Mutating a minibinder against a Photobacterium isomerase

The target is 5-carboxymethyl-2-hydroxymuconate Delta-isomerase from Photobacterium.

Target sequence: MPHCIVEYAKDLETQIDLNELMTTTHFSIFSSGIFEEEDIKTRLVPYDIYRTGTTEKPFVHVTLRILPGRSEQQKDMLSEVLLHHIAAMFNSDIAISVEIEDINQQSYRKYVV

Starting binder: NRKERARKLKNFLEILIKLWRKLFEGEDDDEALEELVQKFLEIAKVLQKEFGVEEKDFKKILKEAEKKARKVAEEVKEEKKQ

The two are predicted to dock like this:
């Protein structure tokens, strides 16, 4: 079950529509063809205080956590769709990064009522 | 606005088909390539609803998306003959 966490520089809120960032990210994952939409959980986390190396460049960092067993090619597709769709939202200098992480399947639990 | 929503969906799909080329390159028969085209188009129909794109605008977008997906399939097929 994919969990997508979008960490972002809070100052981006004056440049873009956050609902658009959320929906672009969410449906980018769906558009990989790997997951059913109902399984994808997407959320945004703002950061008031941050550094981007030696600059103050705003950032977007996506962590997509998935159950293990997906191929290298599937993970590459996921990171590529996310990076390119999110990058297309910005005209300005911004740091965008994406990582795909496996969830520990043995200890993963969920509950849906 | 209506025009902006349609433009966003069109751009989203244009980026998507370029990345999907890798999936087409992984297939080696006509039926598998056709299945990928149909899957791509089904995804586009779901995205229409989520992007709020009206049917009249979407009809043109879907037609162009199909043309591009089939072009990718043909290019992949030709490259494998060589």
């Amino acid at each position: 079950m994919p969990h997508c966490i979008v960490e972002y520089a809070k100052d981006l809120e004056t440049q873009i529509d956050l609902n658009e960032l959320m929906t672009t990210t969410h449906f980018s994952i769906f558009s990989s063809g790997i997951f059913e939409e109902e399984d994808i959980k997407t959320r945004l986390v703002p950061y008031d205080i941050y550094r981007t190396g030696t600059t103050e460049k705003p950032f977007v960092h996506v962590t997509l956590r998935i159950l293990p067993g997906r191929s290298e090619q599937q993970k590459d597709m996921l990171s590529e769709v996310l990076l390119h769709h999110i990058a297309a939202m910005f005209n300005s200098d911004i740091a965008i990064s994406v990582e795909i992480e496996d969830i520990n399947q043995q200890s993963y639990r969920k509950y849906v009522v | 606005n209506r025009k902006e929503r349609a433009r966003k969906l069109k751009n989203f799909l244009e980026i998507l088909i370029k990345l999907w080329r890798k999936l087409f390159e992984g297939e080696d028969d006509d039926e598998a390539l056709e299945e990928l085209v149909q899957k791509f188009l089904e995804i586009a129909k779901v995205l229409q609803k989520e992007f709020g794109v009206e049917e009249k605008d979407f009809k043109k977008i879907l037609k162009e998306a199909e043309k591009k997906a089939r072009k990718v399939a043909e290019e992949v097929k030709e490259e494998k003959k060589q």

Every structure and binding outcome here is a computed prediction, not a measurement.

Problem: What happens when the binder takes the mutations Leu19 to Ala and Ala73 to Leu?

Solution: The pair is predicted to strengthen binding and becomes the working design. In helix 1, Ala19 keeps target Glu80 and Val81, trading His84 for Met77. Binder Trp20 and Lys22 also gain contacts, so the smaller residue may let the helix settle closer. Leu73, in helix 3, has no lasting target contact but could contribute indirectly.

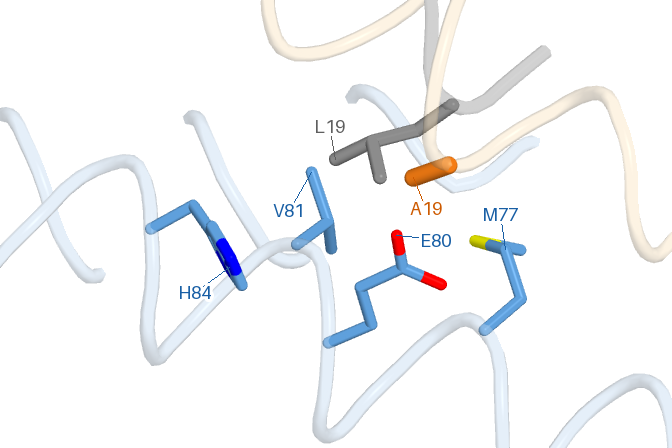
Leu19 to Ala near target Met77, Glu80, Val81 and His84, with old side chains gray, new ones orange and target residues blue. Each close-up shows one of several predicted models, with close polar atoms joined by dashes; the text goes by what most predictions agree on, which may be fewer bonds.

Problem: What follows from Ile17 to Val, Lys18 to Glu, Trp20 to Tyr and Lys59 to Glu?

Solution: This step is predicted to strengthen binding, and all four are kept. Tyr20 preserves tryptophan's hydrogen bond to the target's Ser31 backbone while its ring meets Met77 instead of Ser32. Methionine suits an aromatic neighbor, a plausible reason for the gain. Position 18 still only grazes target Glu80, and positions 17 and 59 make no regular contact.

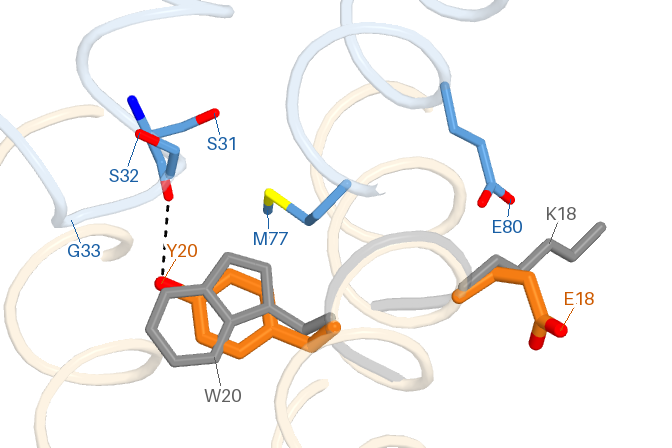
Trp20 to Tyr and Lys18 to Glu near target Ser31, Ser32, Met77 and Glu80.

Problem: How about Arg7 to Glu, Val17 to Ile, Ala19 to Gly and Glu50 to Gln?

Solution: Predicted binding is about the same, so the working design stays. Gly19 loses most of alanine's contact with target Met77 and Val81. Gln50, in helix 2, lies against target Phe27 as glutamate did, suggesting that the charge is dispensable. Positions 7 and 17 remain off the interface.

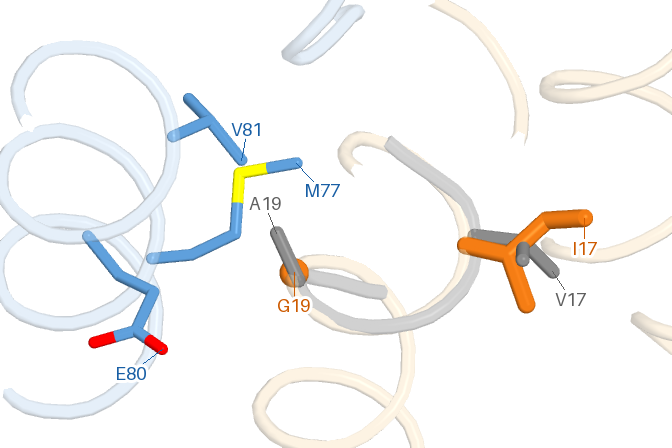
Ala19 to Gly and Val17 to Ile, with target Met77, Glu80 and Val81.

Problem: What do Lys8 to Arg, Phe12 to Ala, Lys39 to Ala and Val46 to Ile do?

Solution: They are predicted to weaken binding greatly and are dropped. The variant cannot be placed reliably, leaving only the old contacts as clues. Lys8 formed a salt bridge with target Glu20, Lys39 touched Gly33, and Val46 touched Phe30. Arginine and isoleucine are conservative swaps, so removing the Phe12 ring from target Phe27 and His85 is a likelier culprit.

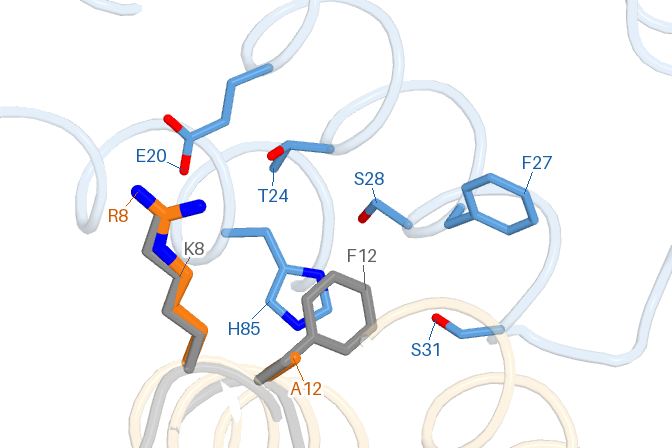
Phe12 to Ala and Lys8 to Arg, laid onto the earlier pose near target Glu20, Phe27 and His85.

Problem: What if three starting residues return, through Ala19 to Leu, Tyr20 to Trp and Leu73 to Ala?

Solution: The reversal is predicted to weaken binding sharply and is discarded. Leu19 adds target Glu80 and His84, and Trp20 keeps tyrosine's contacts. Further along, however, binder Lys22 stops resting against target Asp76 and Met77, and Leu23 loses Gln74. Bulk at 19 may prop that end of the helix away.

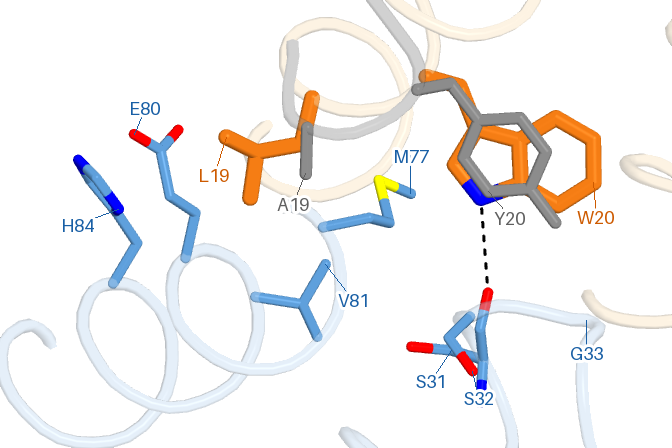
Ala19 to Leu and Tyr20 to Trp near target Ser31, Met77, Glu80, Val81 and His84.

Problem: How does the binder fare with Tyr20 to Leu, Gly26 to Tyr, Lys39 to Asn and Leu47 to Ile?

Solution: These are predicted to weaken binding greatly, and none is kept. Leu20 cannot donate the hydrogen bond to target Ser31 and hardly reaches Met77. In helix 2, Asn39 and Ile47 only brush their target partners, Gly33 and Phe27. Tyr26 gains contact with target Gln73, apparently too little to compensate.

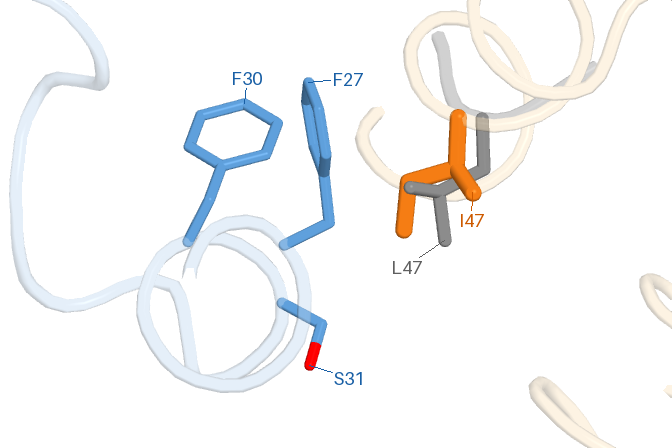
Leu47 to Ile beside target Phe27, Phe30 and Ser31.

Problem: What comes of Phe12 to Tyr, Leu16 to Met, Ala19 to Ser and Tyr20 to Glu, all in helix 1?

Solution: The set is predicted to weaken binding severely and is dropped, its placement uncertain. Leu16 had rested on target Ser31. Ser19 and Glu20 bring polar groups to positions that covered the target's greasy Met77, and glutamate cannot normally donate a hydrogen bond to a backbone carbonyl. Either could be costly.

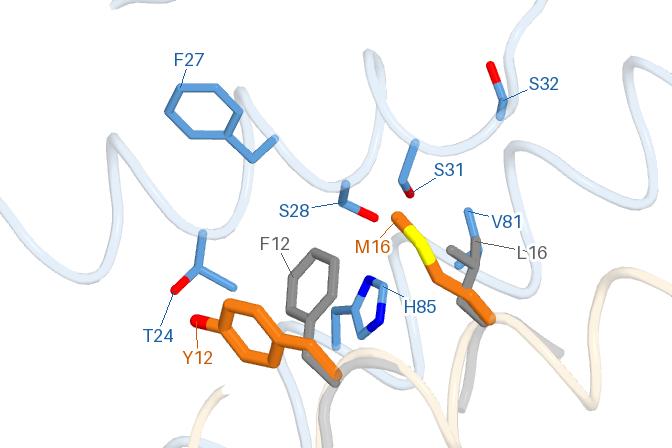
Phe12 to Tyr and Leu16 to Met, laid onto the earlier pose near target Phe27, Ser31 and His85.

Problem: And Phe12 to Leu, Ala19 to Ser and Leu23 to Tyr?

Solution: This step is also predicted to weaken binding greatly, so the working design stands. No trustworthy complex emerges. Leu12 removes an aromatic ring, Ser19 adds polarity, and Tyr23 may be too large where leucine fitted against target Gln74 and Met77.

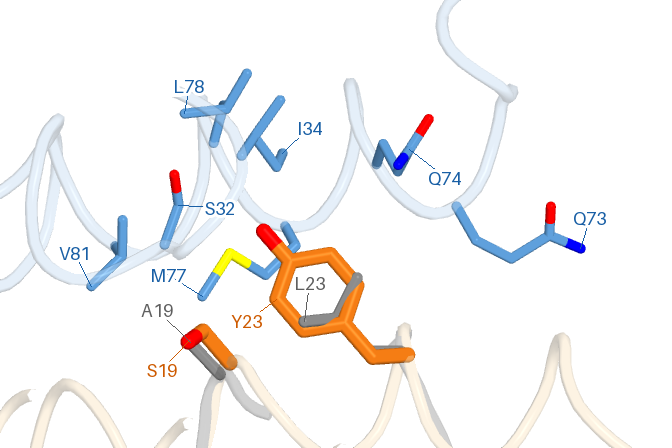
Leu23 to Tyr and Ala19 to Ser, laid onto the earlier pose near target Gln74, Met77 and Val81.

Problem: What is the effect of Leu33 to Met, Ala44 to Leu and Ala69 to Leu?

Solution: The trio is predicted to strengthen binding and joins the working design. These positions in helices 2 and 3 have no lasting target contact before or after, so their contacts do not explain the gain. The added hydrophobic bulk might steady the binder's own fold.

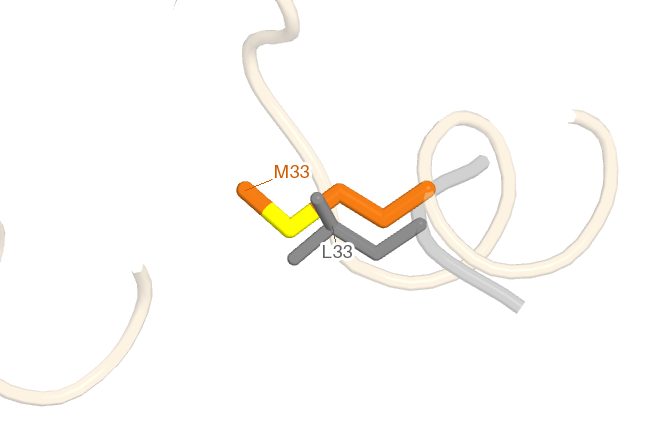
Leu33 to Met, with no target residue close enough to draw.

Problem: What about Lys39 to Pro and Leu47 to Phe in helix 2?

Solution: Together they are predicted to weaken binding greatly and are set aside. Phe47 reaches target Phe30 and Ser31 as well as Phe27, but Pro39 loses target Gly33, and binder Phe12 loses Ser31. Proline lacks the backbone hydrogen that a helix uses and may distort it, or the new ring may crowd Phe12.

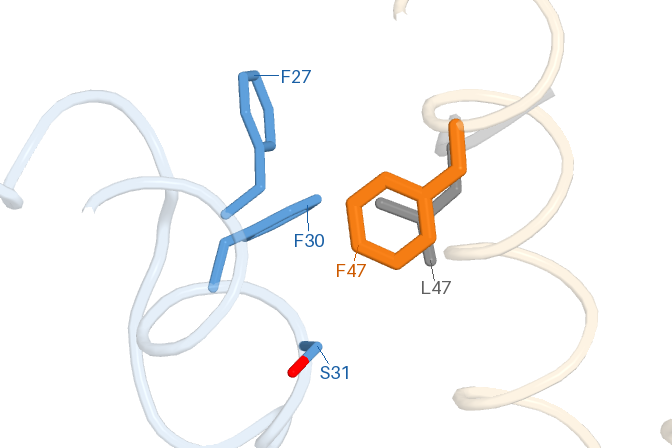
Leu47 to Phe beside target Phe27, Phe30 and Ser31.

Problem: Where do Tyr20 to Asn, Lys39 to Asn, Ile43 to Leu and Glu50 to Ile lead?

Solution: They are predicted to weaken binding drastically and are dropped, with no dependable pose to inspect. Asn20 may be too short to span target Ser31 and Met77. The others alter helix 2 where it met target Gly33, Phe30 and Phe27, so the cause remains open.

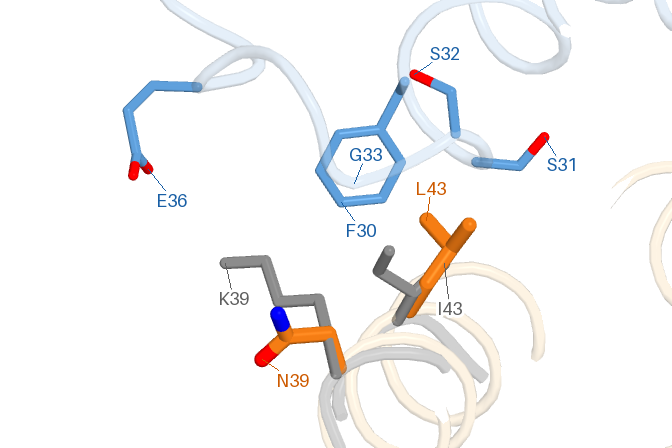
Ile43 to Leu and Lys39 to Asn, laid onto the earlier pose near target Phe30, Ser31 and Gly33.

Problem: What changes with Leu16 to Ala, Lys39 to Glu and Glu50 to Asp?

Solution: This step is predicted to weaken binding greatly and is not kept. Its geometry is uncertain, but Ala16 and Asp50 shorten side chains that reached target Ser31 and Phe27. Glu39 also puts negative charge near target Glu36, which might repel it.

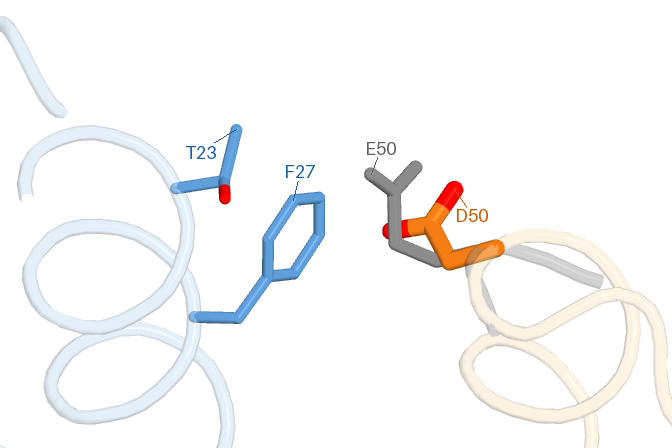
Glu50 to Asp, laid onto the earlier pose near target Thr23 and Phe27.

Problem: How does helix 1 respond to Leu16 to Val, Tyr20 to Trp, Lys22 to His and Gly26 to Gln?

Solution: The four are predicted to weaken binding and are discarded. Val16 and Trp20 retain target Ser31, and Gln26 adds a hydrogen bond to target Ser71. However, His22 gives up lysine's salt bridges to target Asp76 and Glu80, while binder positions 20, 22 and 23 all withdraw from Met77. Those losses probably outweigh the new bond.

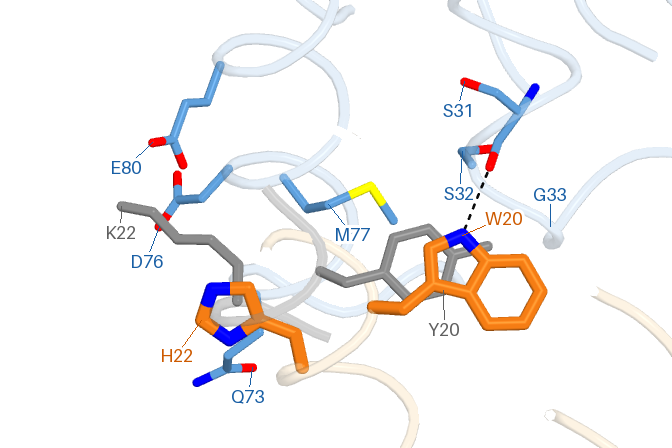
Tyr20 to Trp and Lys22 to His near target Ser31, Asp76, Met77 and Glu80.

Problem: What results from Ile15 to Ser and Gly26 to Asn?

Solution: The pair is predicted to weaken binding sharply and is dropped. Both form hydrogen bonds, Ser15 to target His85 and Asn26 to Ser71. Yet isoleucine's broad contact with target His84 and His85 disappears, suggesting that these rings prefer nonpolar cover.

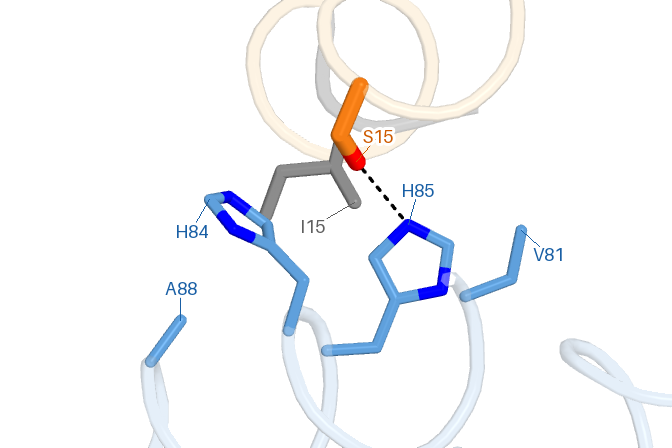
Ile15 to Ser near target Val81, His84, His85 and Ala88.

Problem: What do Leu44 to Ala, Lys56 to Glu, Lys60 to Glu and Lys81 to Ala bring?

Solution: Predicted binding is essentially unchanged, and the working design stays. None regularly touches the target, though binder Phe12 loses target Ser31. Leu44 seems dispensable here, as does this positive charge on helix 3.

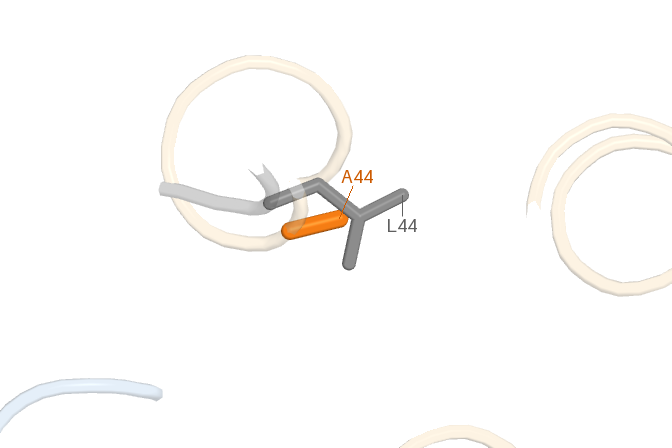
Leu44 to Ala, with no target residue near enough to show.

Problem: What happens with Phe12 to Thr, Ile15 to His and Ile43 to Lys?

Solution: These are predicted to weaken binding greatly and are dropped. The binder's position becomes doubtful. Three hydrophobic residues turn polar, including Ile43 against target Phe30 and Ser31, where burying a lysine's charge would probably be expensive.

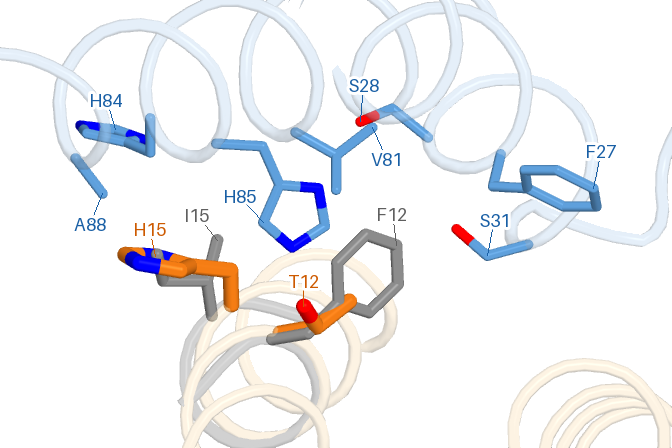
Phe12 to Thr and Ile15 to His, laid onto the earlier pose near target Phe27, His84 and His85.

Problem: How about Phe12 to Leu, Leu16 to Gln, Lys39 to Arg and Leu47 to Glu?

Solution: The combination is predicted to weaken binding severely and is left behind. Leu12 holds target His85 but loses Phe27 and Ser31. Gln16 gains hydrogen bonds to target Ser31, while Arg39 only skims the surface. Glu47 leaves target Phe27 for Phe30 and approaches Glu37, a likely source of repulsion.

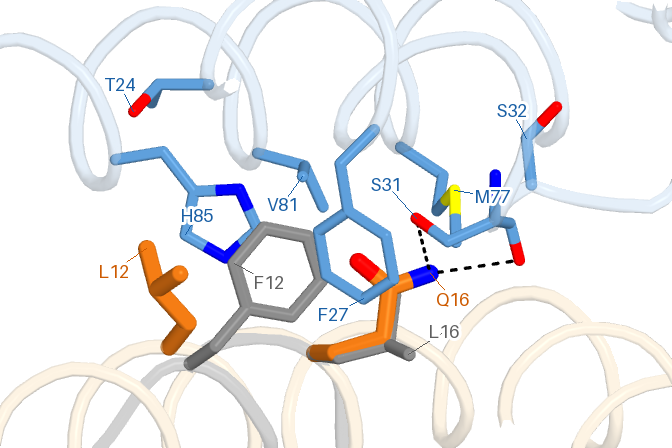
Leu16 to Gln and Phe12 to Leu near target Phe27, Ser31, Val81 and His85.

Problem: What follows from Phe12 to Tyr, Ala19 to Ile and Ile43 to Phe?

Solution: They are predicted to weaken binding greatly, and none is kept. Each enlarges a residue that already touched the target, so crowding is plausible, though the modelled complex is too uncertain to show it.

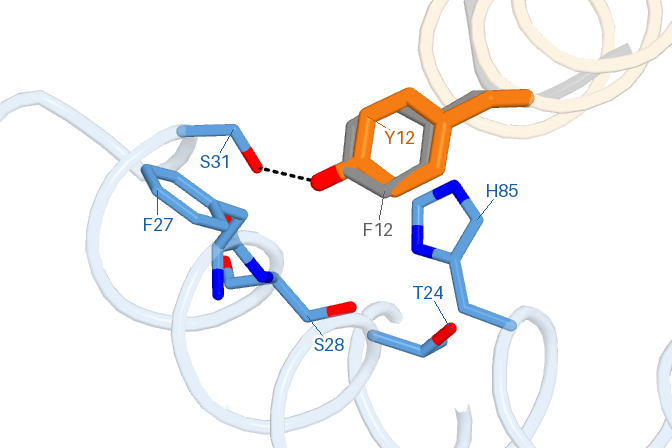
Phe12 to Tyr, laid onto the earlier pose near target Phe27, Ser31 and His85.

Problem: What is the effect of Phe12 to Arg, Leu23 to Ile and Glu50 to Ala?

Solution: This step is predicted to weaken binding sharply and is discarded. Arg12 keeps target His85 and hydrogen-bonds to Thr24, but abandons Phe27 and Ser31. Ile23 loses target Gln74, while Ala50 still touches Phe27. A new polar bond again seems a poor substitute for nonpolar contact.

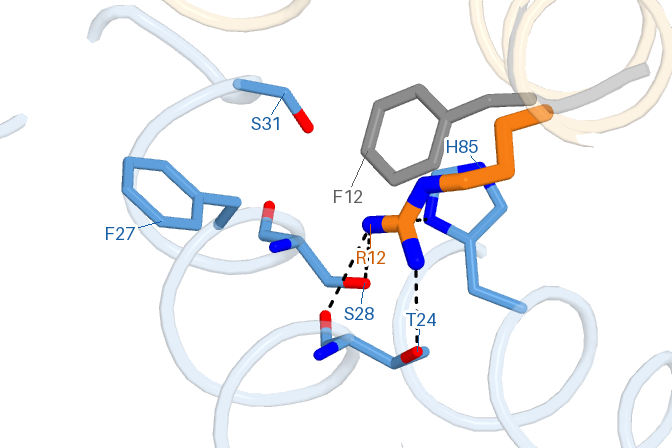
Phe12 to Arg near target Thr24, Phe27, Ser31 and His85.

The best design carries the mutations from the first, second and ninth steps. It has a confidently modelled interface and is predicted to bind far more strongly than the starting binder.

Final binder: NRKERARKLKNFLEILVEAYRKLFEGEDDDEAMEELVQKFLEILKVLQKEFGVEEKDFEKILKEAEKKLRKVLEEVKEEKKQ

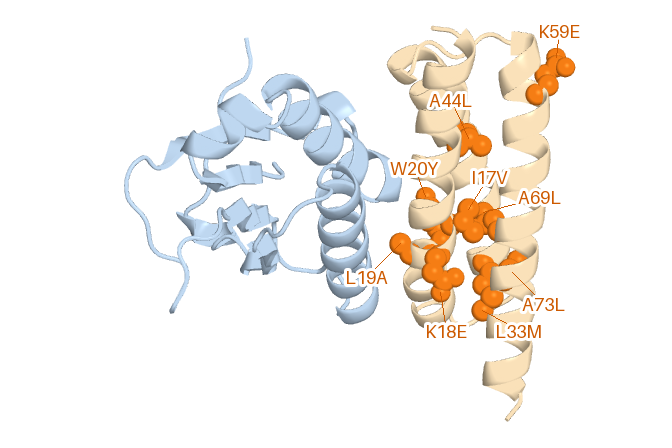
The final complex, with the target pale blue, the binder pale orange and side chains that differ from the start as orange spheres.

Because mutations came in groups, each residue's role is an inference. On binder helix 1, the predictions favor Phe12 against target Phe27, Ser31 and His85, with a backbone hydrogen bond to His85. They favor nonpolar residues at 15, 16 and 23, a small one at 19 over target Met77 and Val81, and Tyr20 linking the target's Ser31 backbone to Met77. Binder Lys8 pairs with target Glu20, and Lys22 with Asp76 and Glu80.

On helix 2, they favor aliphatic residues at 43, 46 and 47 over target Phe27 and Phe30, and Lys39 beside target Gly33, while position 50 accepts glutamate or glutamine. They disfavor replacing Phe12, adding bulk at 19, placing acids near the target's Glu36 and Glu37, and trading close nonpolar contact for extra hydrogen bonds.